# Tuning a minibinder against tRNA 2-thiouridine synthesizing protein A

A cysteine, perched in a loop just before a helix that begins with proline, is the landmark of this site on bacterial tRNA 2-thiouridine synthesizing protein A. Beside it lies a hydrophobic patch with a charged rim. None of the binders here has been made or assayed, so all structures and outcomes are predictions.

Target sequence: MKHFLDITRETCPMTFVKVKLKLAQINKGEQLEVLLNEGEPLENVPRSCEEQGFKVLSNEPTDEEGKHMLVIEK

Starting binder, 93 residues: SDEELLAALSEDSLEEYREDFELFYEKAKAVIEAAVKKYSAKSDVKEAVRELKNDLKAAQREILGDDKAPAFELLYEAIMIAAREKLEAVENN

Modelled complex:
């Protein structure tokens, strides 16, 4: 099952907080798609996820300039 | 567990904590800046990270006390990752 979270309207620290909350609410083996802005979120959110033991499956630019789609597995 | 506690939070509950999270984040940045000044290239980065973790826990208790500590675990690990990177950059100078 895939889940989706848009944090393009958030800045630190709420970017980290919302991603972590969503990952806590989904089941092991499920995927979370995160739409985020380039800059601080793109540099830190994937790293934070990996340090906590989640797998970053992909991290790709989107059709919208300045936005990436991150896919994380719990 | 910490994960089960976090999963019980709601988005409405999370927004209630927004200002507290923002205040803690600003305090955490000040703690990180102080740690960078204290630990030059001669410092042991692993010990610096451990002390930083203790200082951040103290700051969290100062701002909110112990009764809101579970909600702040959402933020804590992410801040520690960013802080570790800054301390490691100092070691490499």
């Amino acid at each position: 099952m895939k889940h989706f979270l848009d944090i393009t309207r958030e800045t630190c620290p709420m970017t980290f907080v919302k991603v972590k909350l969503k990952l806590a609410q989904i089941n092991k083996g499920e995927q979370l798609e995160v739409l985020l802005n380039e800059g601080e979120p793109l540099e830190n959110v994937p790293r934070s996820c990996e340090e906590q033991g989640f797998k970053v499956l992909s991290n790709e630019p989107t059709d919208e300039e300045g936005k990436h789609m991150l896919v994380i597995e719990k | 567990s910490d994960e089960e506690l976090l999963a019980a939070l709601s988005e409405d509950s999370l927004e209630e904590y927004r200002e507290d999270f923002e205040l803690f984040y600003e305090k955490a940045k000040a703690v990180i800046e102080a740690a960078v000044k204290k630990y030059s290239a001669k410092s042991d980065v692993k010990e610096a990270v451990r002390e930083l973790k203790n200082d951040l826990k103290a700051a969290q208790r100062e701002i909110l006390g112990d009764d809101k500590a579970p909600a702040f675990e959402l933020l804590y690990e992410a801040i520690m990752i960013a802080a570790r990177e800054k301390l490691e950059a100092v070691e490499n100078n």

Each candidate is compared with the working design, the best so far, which is initially the starting binder. Residues belong to the binder unless marked as the target's.

## 1. E77->A

E77->A is predicted to bind worse and is dropped. In helix 4, E77 forms a salt bridge with target K20 and rests against target Q52. Alanine has neither the charge nor the reach, which probably explains the loss.

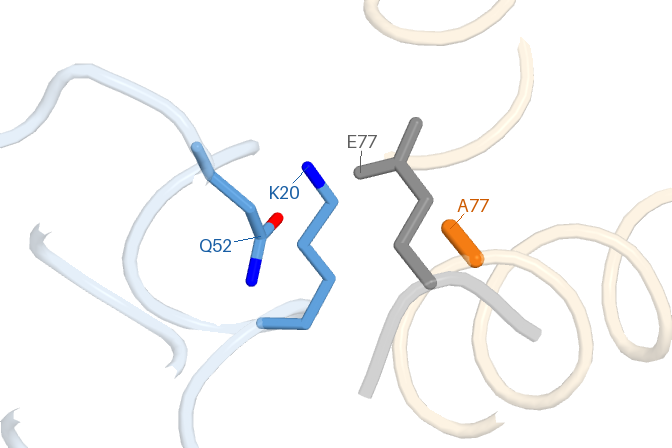
E77->A beside target K20 and Q52, with the old side chain gray, the new one orange and target residues blue. Each close-up shows one of several predicted models, with close polar atoms joined by dashes; only those that persist from model to model count as bonds in the text.

## 2. E15->R/R18->Y

The pair E15->R/R18->Y is expected to hurt badly. These helix 2 residues make complementary salt bridges, E15 with target K18 and R18 with target E10. The edits reverse one charge and remove the other, plausibly spoiling that match, and no reliable binding arrangement emerges.

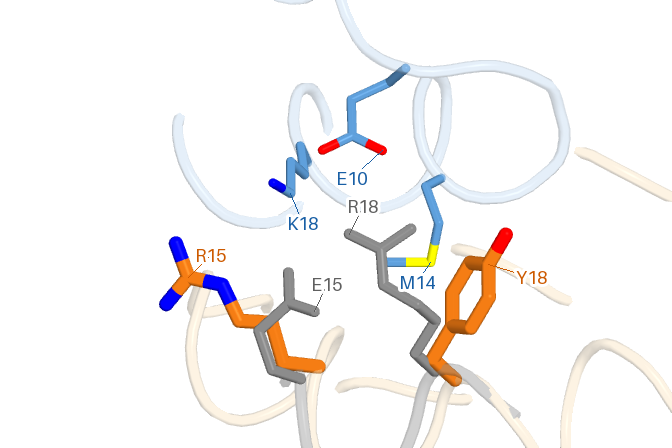
E15->R/R18->Y overlaid on the working design's pose, near target E10, M14 and K18.

## 3. R18->F/A78->R

R18->F/A78->R is predicted to destabilize the complex severely. Phenylalanine cannot keep the salt bridge to target E10, while arginine puts a long, charged chain where A78 of helix 4 meets target F16. Either edit could be responsible.

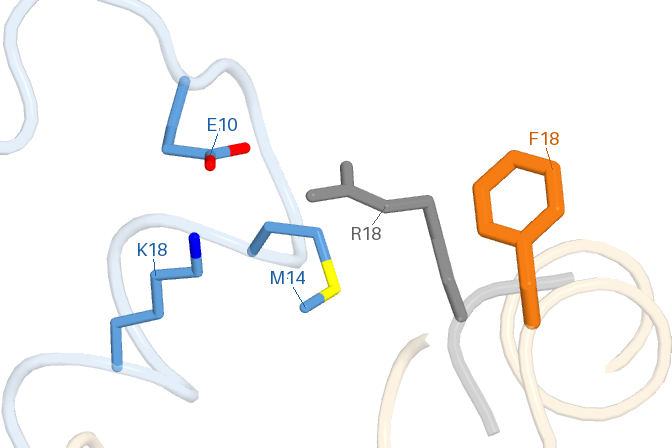
R18->F overlaid on the working design's pose, with target E10, M14 and K18.

## 4. F21->L/Y25->R/E77->M/I81->S

With F21->L/Y25->R/E77->M/I81->S, the design is predicted to bind far worse. Helix 2 gives up two rings: F21 against target M14 and V17, and Y25 against target C12 and P13. Helix 4 loses the charge facing target K20 and the bulk facing target S48 and E51. The costs cannot be separated.

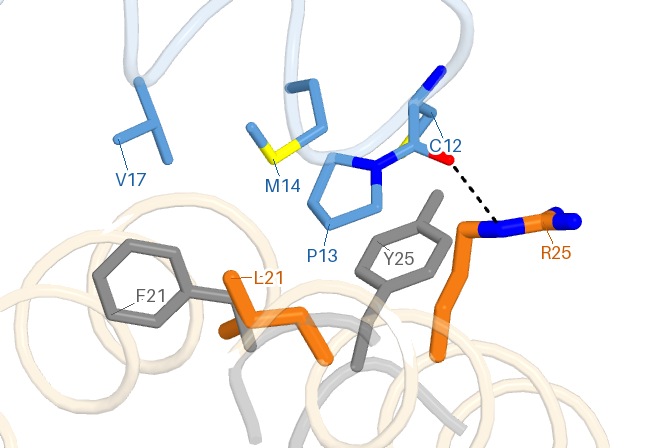
Y25->R and F21->L with target C12, P13, M14 and V17.

## 5. L74->W

L74->W is expected to hurt. The helix 4 leucine lies against target V17 and K20. The larger indole may be awkward to accommodate in this particular binder, but the modelled complex is too uncertain to place it.

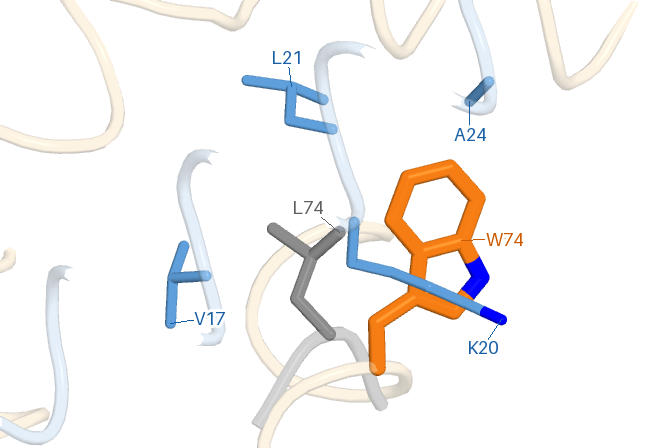
L74->W among target V17, K20, L21 and A24.

## 6. Y25->R

On its own, Y25->R is predicted to destabilize the complex greatly. Tyrosine covers target C12 and P13, and aromatic faces generally stack well on proline rings. A flexible, charged arginine is probably a poor substitute for that surface.

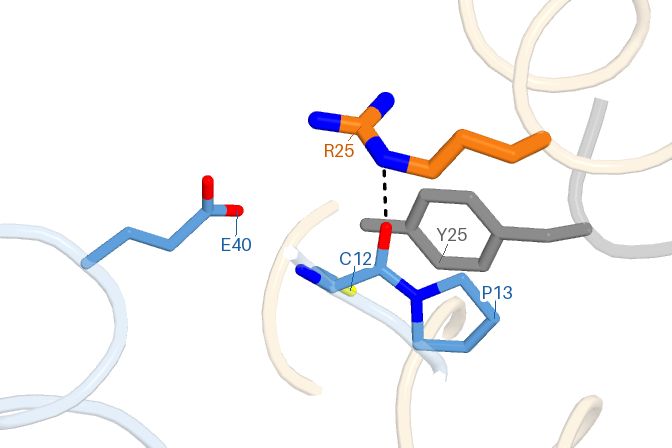
Y25->R beside target C12, P13 and E40.

## 7. E3->Y/F21->L

E3->Y/F21->L is predicted to bind much worse. In helix 1, E3 touches target A24 and pairs with target K74, a salt bridge tyrosine cannot make. Leucine may also cover target M14 and V17 less fully than F21 does, though neither edit is isolated.

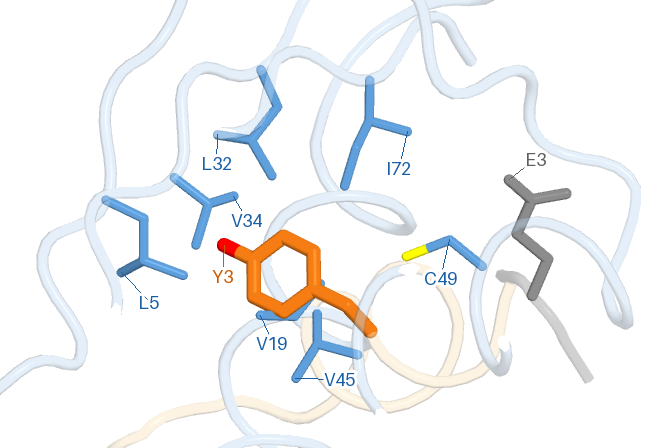
E3->Y overlaid on the working design's pose, with target residues including L5, V19 and L32.

## 8. R84->Y

The edit R84->Y is predicted to destabilize the complex. R84, in helix 4, only grazes target E51, and the tyrosine cannot be placed reliably. Longer-range charge attraction might matter, but the contacts do not explain the result.

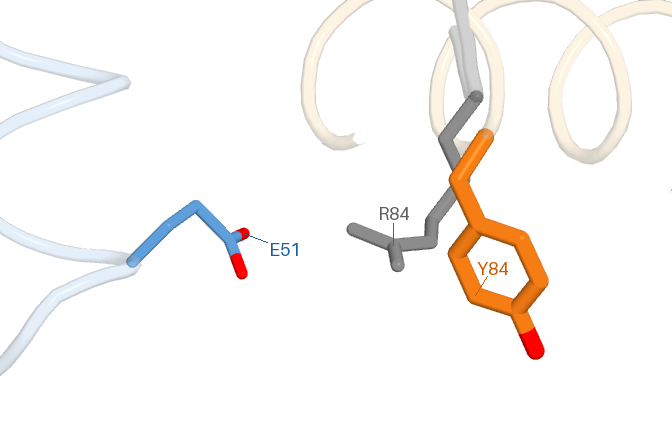
R84->Y near target E51.

## 9. L74->H/A78->N

Together, L74->H/A78->N are expected to hurt severely, so the starting binder remains the working design. L74 meets target V17 and K20, and A78 meets target F16. Burying polar groups on this largely nonpolar surface may strip away their water without supplying new hydrogen bonds.

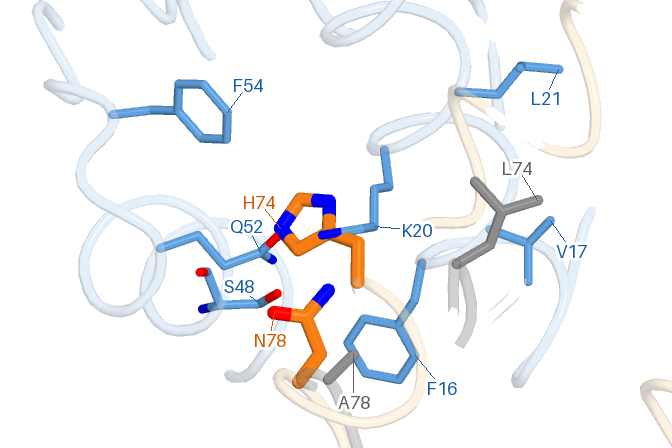
L74->H/A78->N overlaid on the working design's pose, with target residues including F16, V17 and K20.

## 10. F72->K/L74->W/A82->Q/E85->S

F72->K/L74->W/A82->Q/E85->S is predicted to bind better, and all four helix 4 edits enter the working design. W74 keeps leucine's contact with target K20 and trades target V17 for target L21 and A24. Q82 brushes target F16 and N44, where alanine made no lasting contact. S85 replaces the salt bridge to target R47 with a hydrogen bond, and position 72 stays off the interface.

Elsewhere, Y25 gains contact with target E40, while E3, A7 and L9 lose interactions with target K74, A24 and Q25, respectively. No single edit can take the credit. Since L74->W was unfavorable alone, its effect may depend on the accompanying edits.

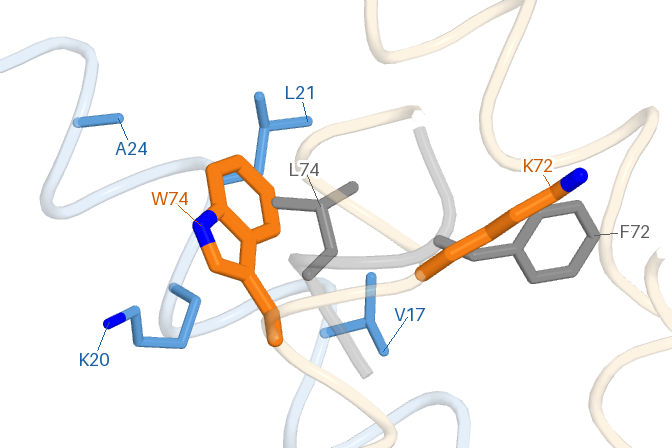
L74->W and F72->K with target V17, K20, L21 and A24.

## 11. Y25->R/A71->L/I81->A/S85->E

Y25->R/A71->L/I81->A/S85->E is predicted to bind far worse and is discarded. Y25 now touches target C12, P13 and F16 and hydrogen-bonds to target E40, so its replacement is a likely cause. Alanine also shortens the side chain that spans target R47, S48 and E51. The effects of enlarging loop residue A71, which skims target V17, and restoring glutamate beside target R47 are unresolved.

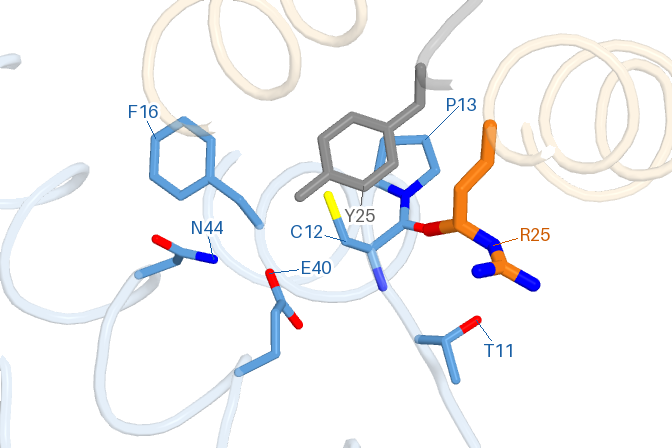
Y25->R with target residues including C12, P13, F16 and E40.

## 12. F21->Y

F21->Y is predicted to stabilize the complex and is carried forward. Tyrosine keeps the ring against target M14 and V17, with no evident hydrogen bond from its hydroxyl to the target. Farther away, E3 and L6 engage target K20 and E3 meets target A24, while W74 leaves target L21 and A24. The local contacts do not explain the gain, which might reflect a shift in how the binder sits.

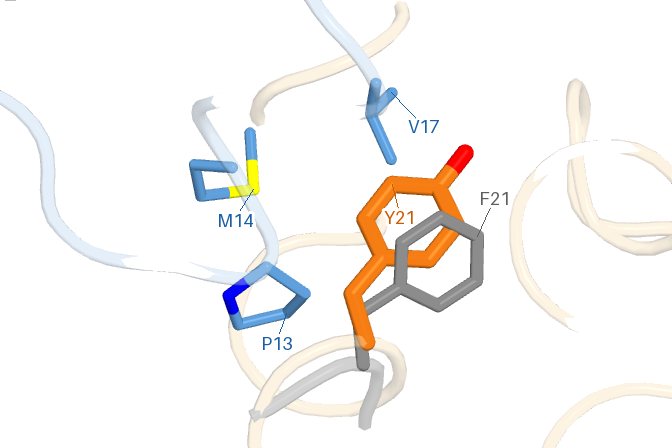
F21->Y beside target P13, M14 and V17.

## 13. A28->G/A78->H

A28->G/A78->H is expected to help, and both edits join the working design. H78 retains alanine's contact with target F16, reaches target N44 and hydrogen-bonds to target S48. A flat ring with polar nitrogens plausibly suits this boundary between aromatic and polar surface. Position 28 in helix 2 makes no lasting target contact before or after, but could contribute indirectly.

K29 also gains a salt bridge to target E40, and L9 and W74 settle against target L21. The contacts just acquired by E3 and L6 disappear.

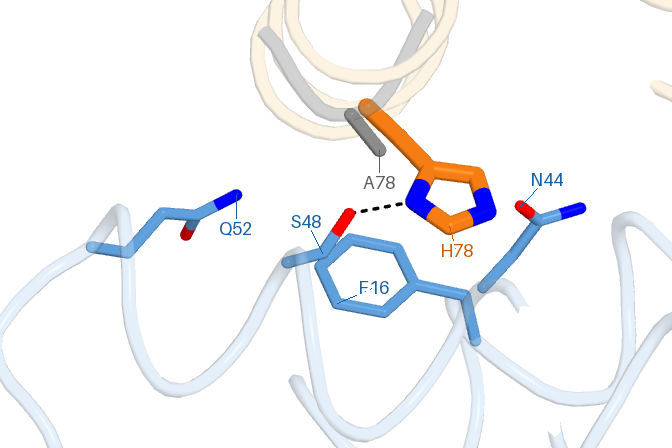
A78->H among target F16, N44, S48 and Q52.

## 14. A8->E

A8->E is predicted to leave binding about the same and is not kept. Neither side chain at this helix 1 position steadily touches the target, so the added charge probably faces solvent.

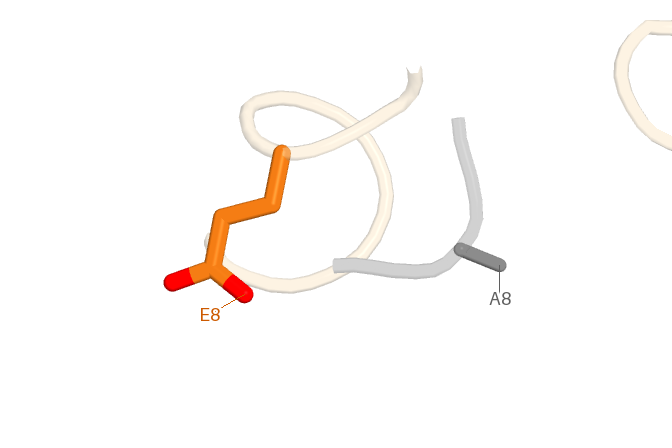
A8->E with the old binder overlaid on the new pose and no target residue close enough to draw.

## 15. W74->F

After W74->F, the design is predicted to bind worse, so tryptophan stays. W74 spans target K20 and L21, whereas phenylalanine reaches only the lysine. L9 also loses target L21. New contacts from L6 to target K20 and L21, and a hydrogen bond from S85 to target R47, apparently do not compensate. The indole's reach seems useful in this background.

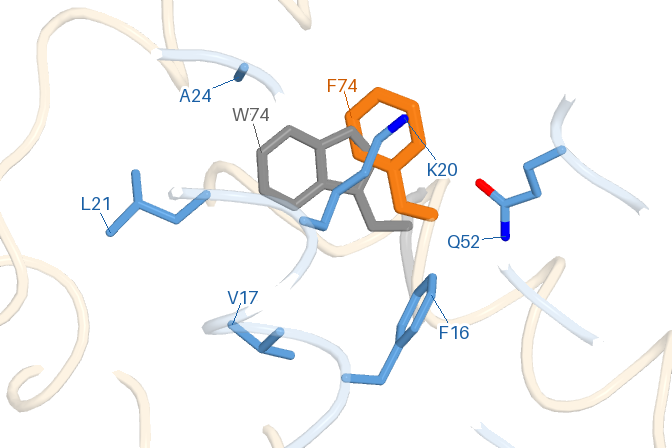
W74->F with target residues including V17, K20 and L21.

## 16. L14->M/E22->W/W74->Q/H78->L

L14->M/E22->W/W74->Q/H78->L is expected to hurt greatly. In helix 2, L14 nestles against target V17, K18 and L21, while E22 merely skirts target T11, P13 and M14. The candidate alters both, removes the indole at 74 and forfeits the hydrogen bond to target S48. Without a dependable model of the complex, the cause remains open.

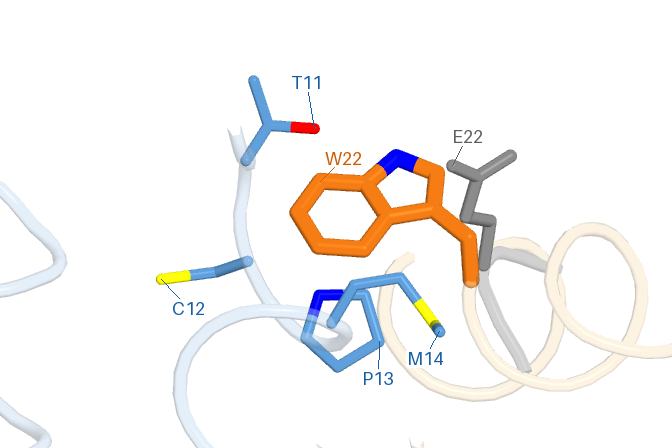
E22->W overlaid on the working design's pose, beside target T11, C12, P13 and M14.

## 17. Y25->R

In this working design, Y25->R is again predicted to bind far worse. The tyrosine covers target C12 and P13 and hydrogen-bonds to target E40. Arginine could in principle pair with that glutamate, so the result suggests that opposite charge cannot replace the ring's fit.

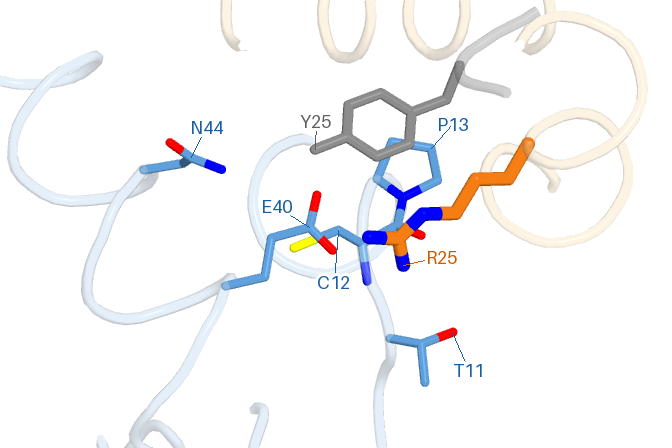
Y25->R overlaid on the working design's pose, with target residues including C12, P13 and E40.

## 18. E22->Y/K29->Y/I81->H/Q82->L

E22->Y/K29->Y/I81->H/Q82->L is predicted to destabilize the complex sharply. Y22 sits more firmly on target P13 than glutamate did, but Y29 exchanges the salt bridge to target E40 for a hydrogen bond. H81 keeps target E51 while losing target R47 and S48, and L82 gives up target N44. L9 and S85 also part from target L21 and R47, respectively. The thinner helix 4 interface may outweigh anything gained.

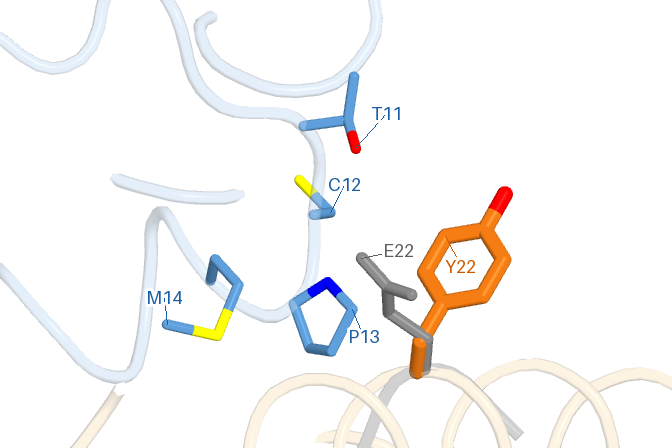
E22->Y beside target T11, C12, P13 and M14.

## The resulting design

The overall best is candidate 13, predicted to bind far better than the start. It carries F21->Y/A28->G/F72->K/L74->W/A78->H/A82->Q/E85->S.

Final sequence: SDEELLAALSEDSLEEYREDYELFYEKGKAVIEAAVKKYSAKSDVKEAVRELKNDLKAAQREILGDDKAPAKEWLYEHIMIQARSKLEAVENN

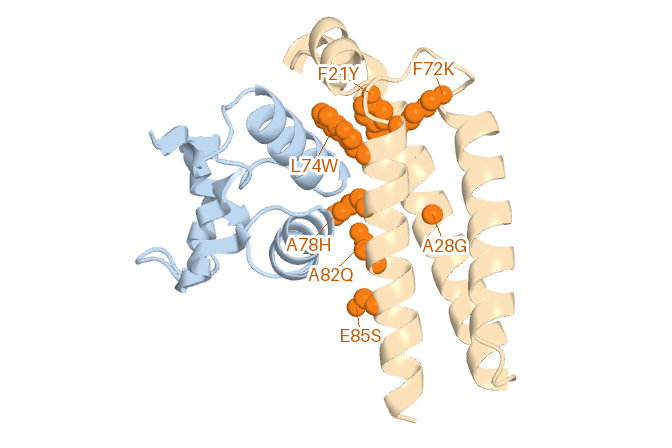
The final complex, with the target pale blue, the binder pale orange and side chains that differ from the start as orange spheres.

## What this target wants

The predictions favor an interface carried by helices 2 and 4. The clearest preference is for tyrosine over arginine at 25, covering target C12 and P13. Tyrosine is also favored over phenylalanine at 21, against target M14. At 74, tryptophan across target K20 and L21 beats phenylalanine in the final background, although it loses to leucine in the starting one.

With support only from combined edits or contacts, the models favor histidine at 78 between target F16 and S48, aliphatic side chains at 14, 75 and 81, and polar ones at 82 and 85. Around the rim they favor complementary charges: E15, R18 and K29 opposite target K18, E10 and E40, respectively.

They argue against trimming E77 to alanine or replacing R84 with tyrosine. More tentatively, they disfavor leucine at 21, histidine or glutamine at 74, arginine, asparagine or leucine at 78, and small or polar residues at 81.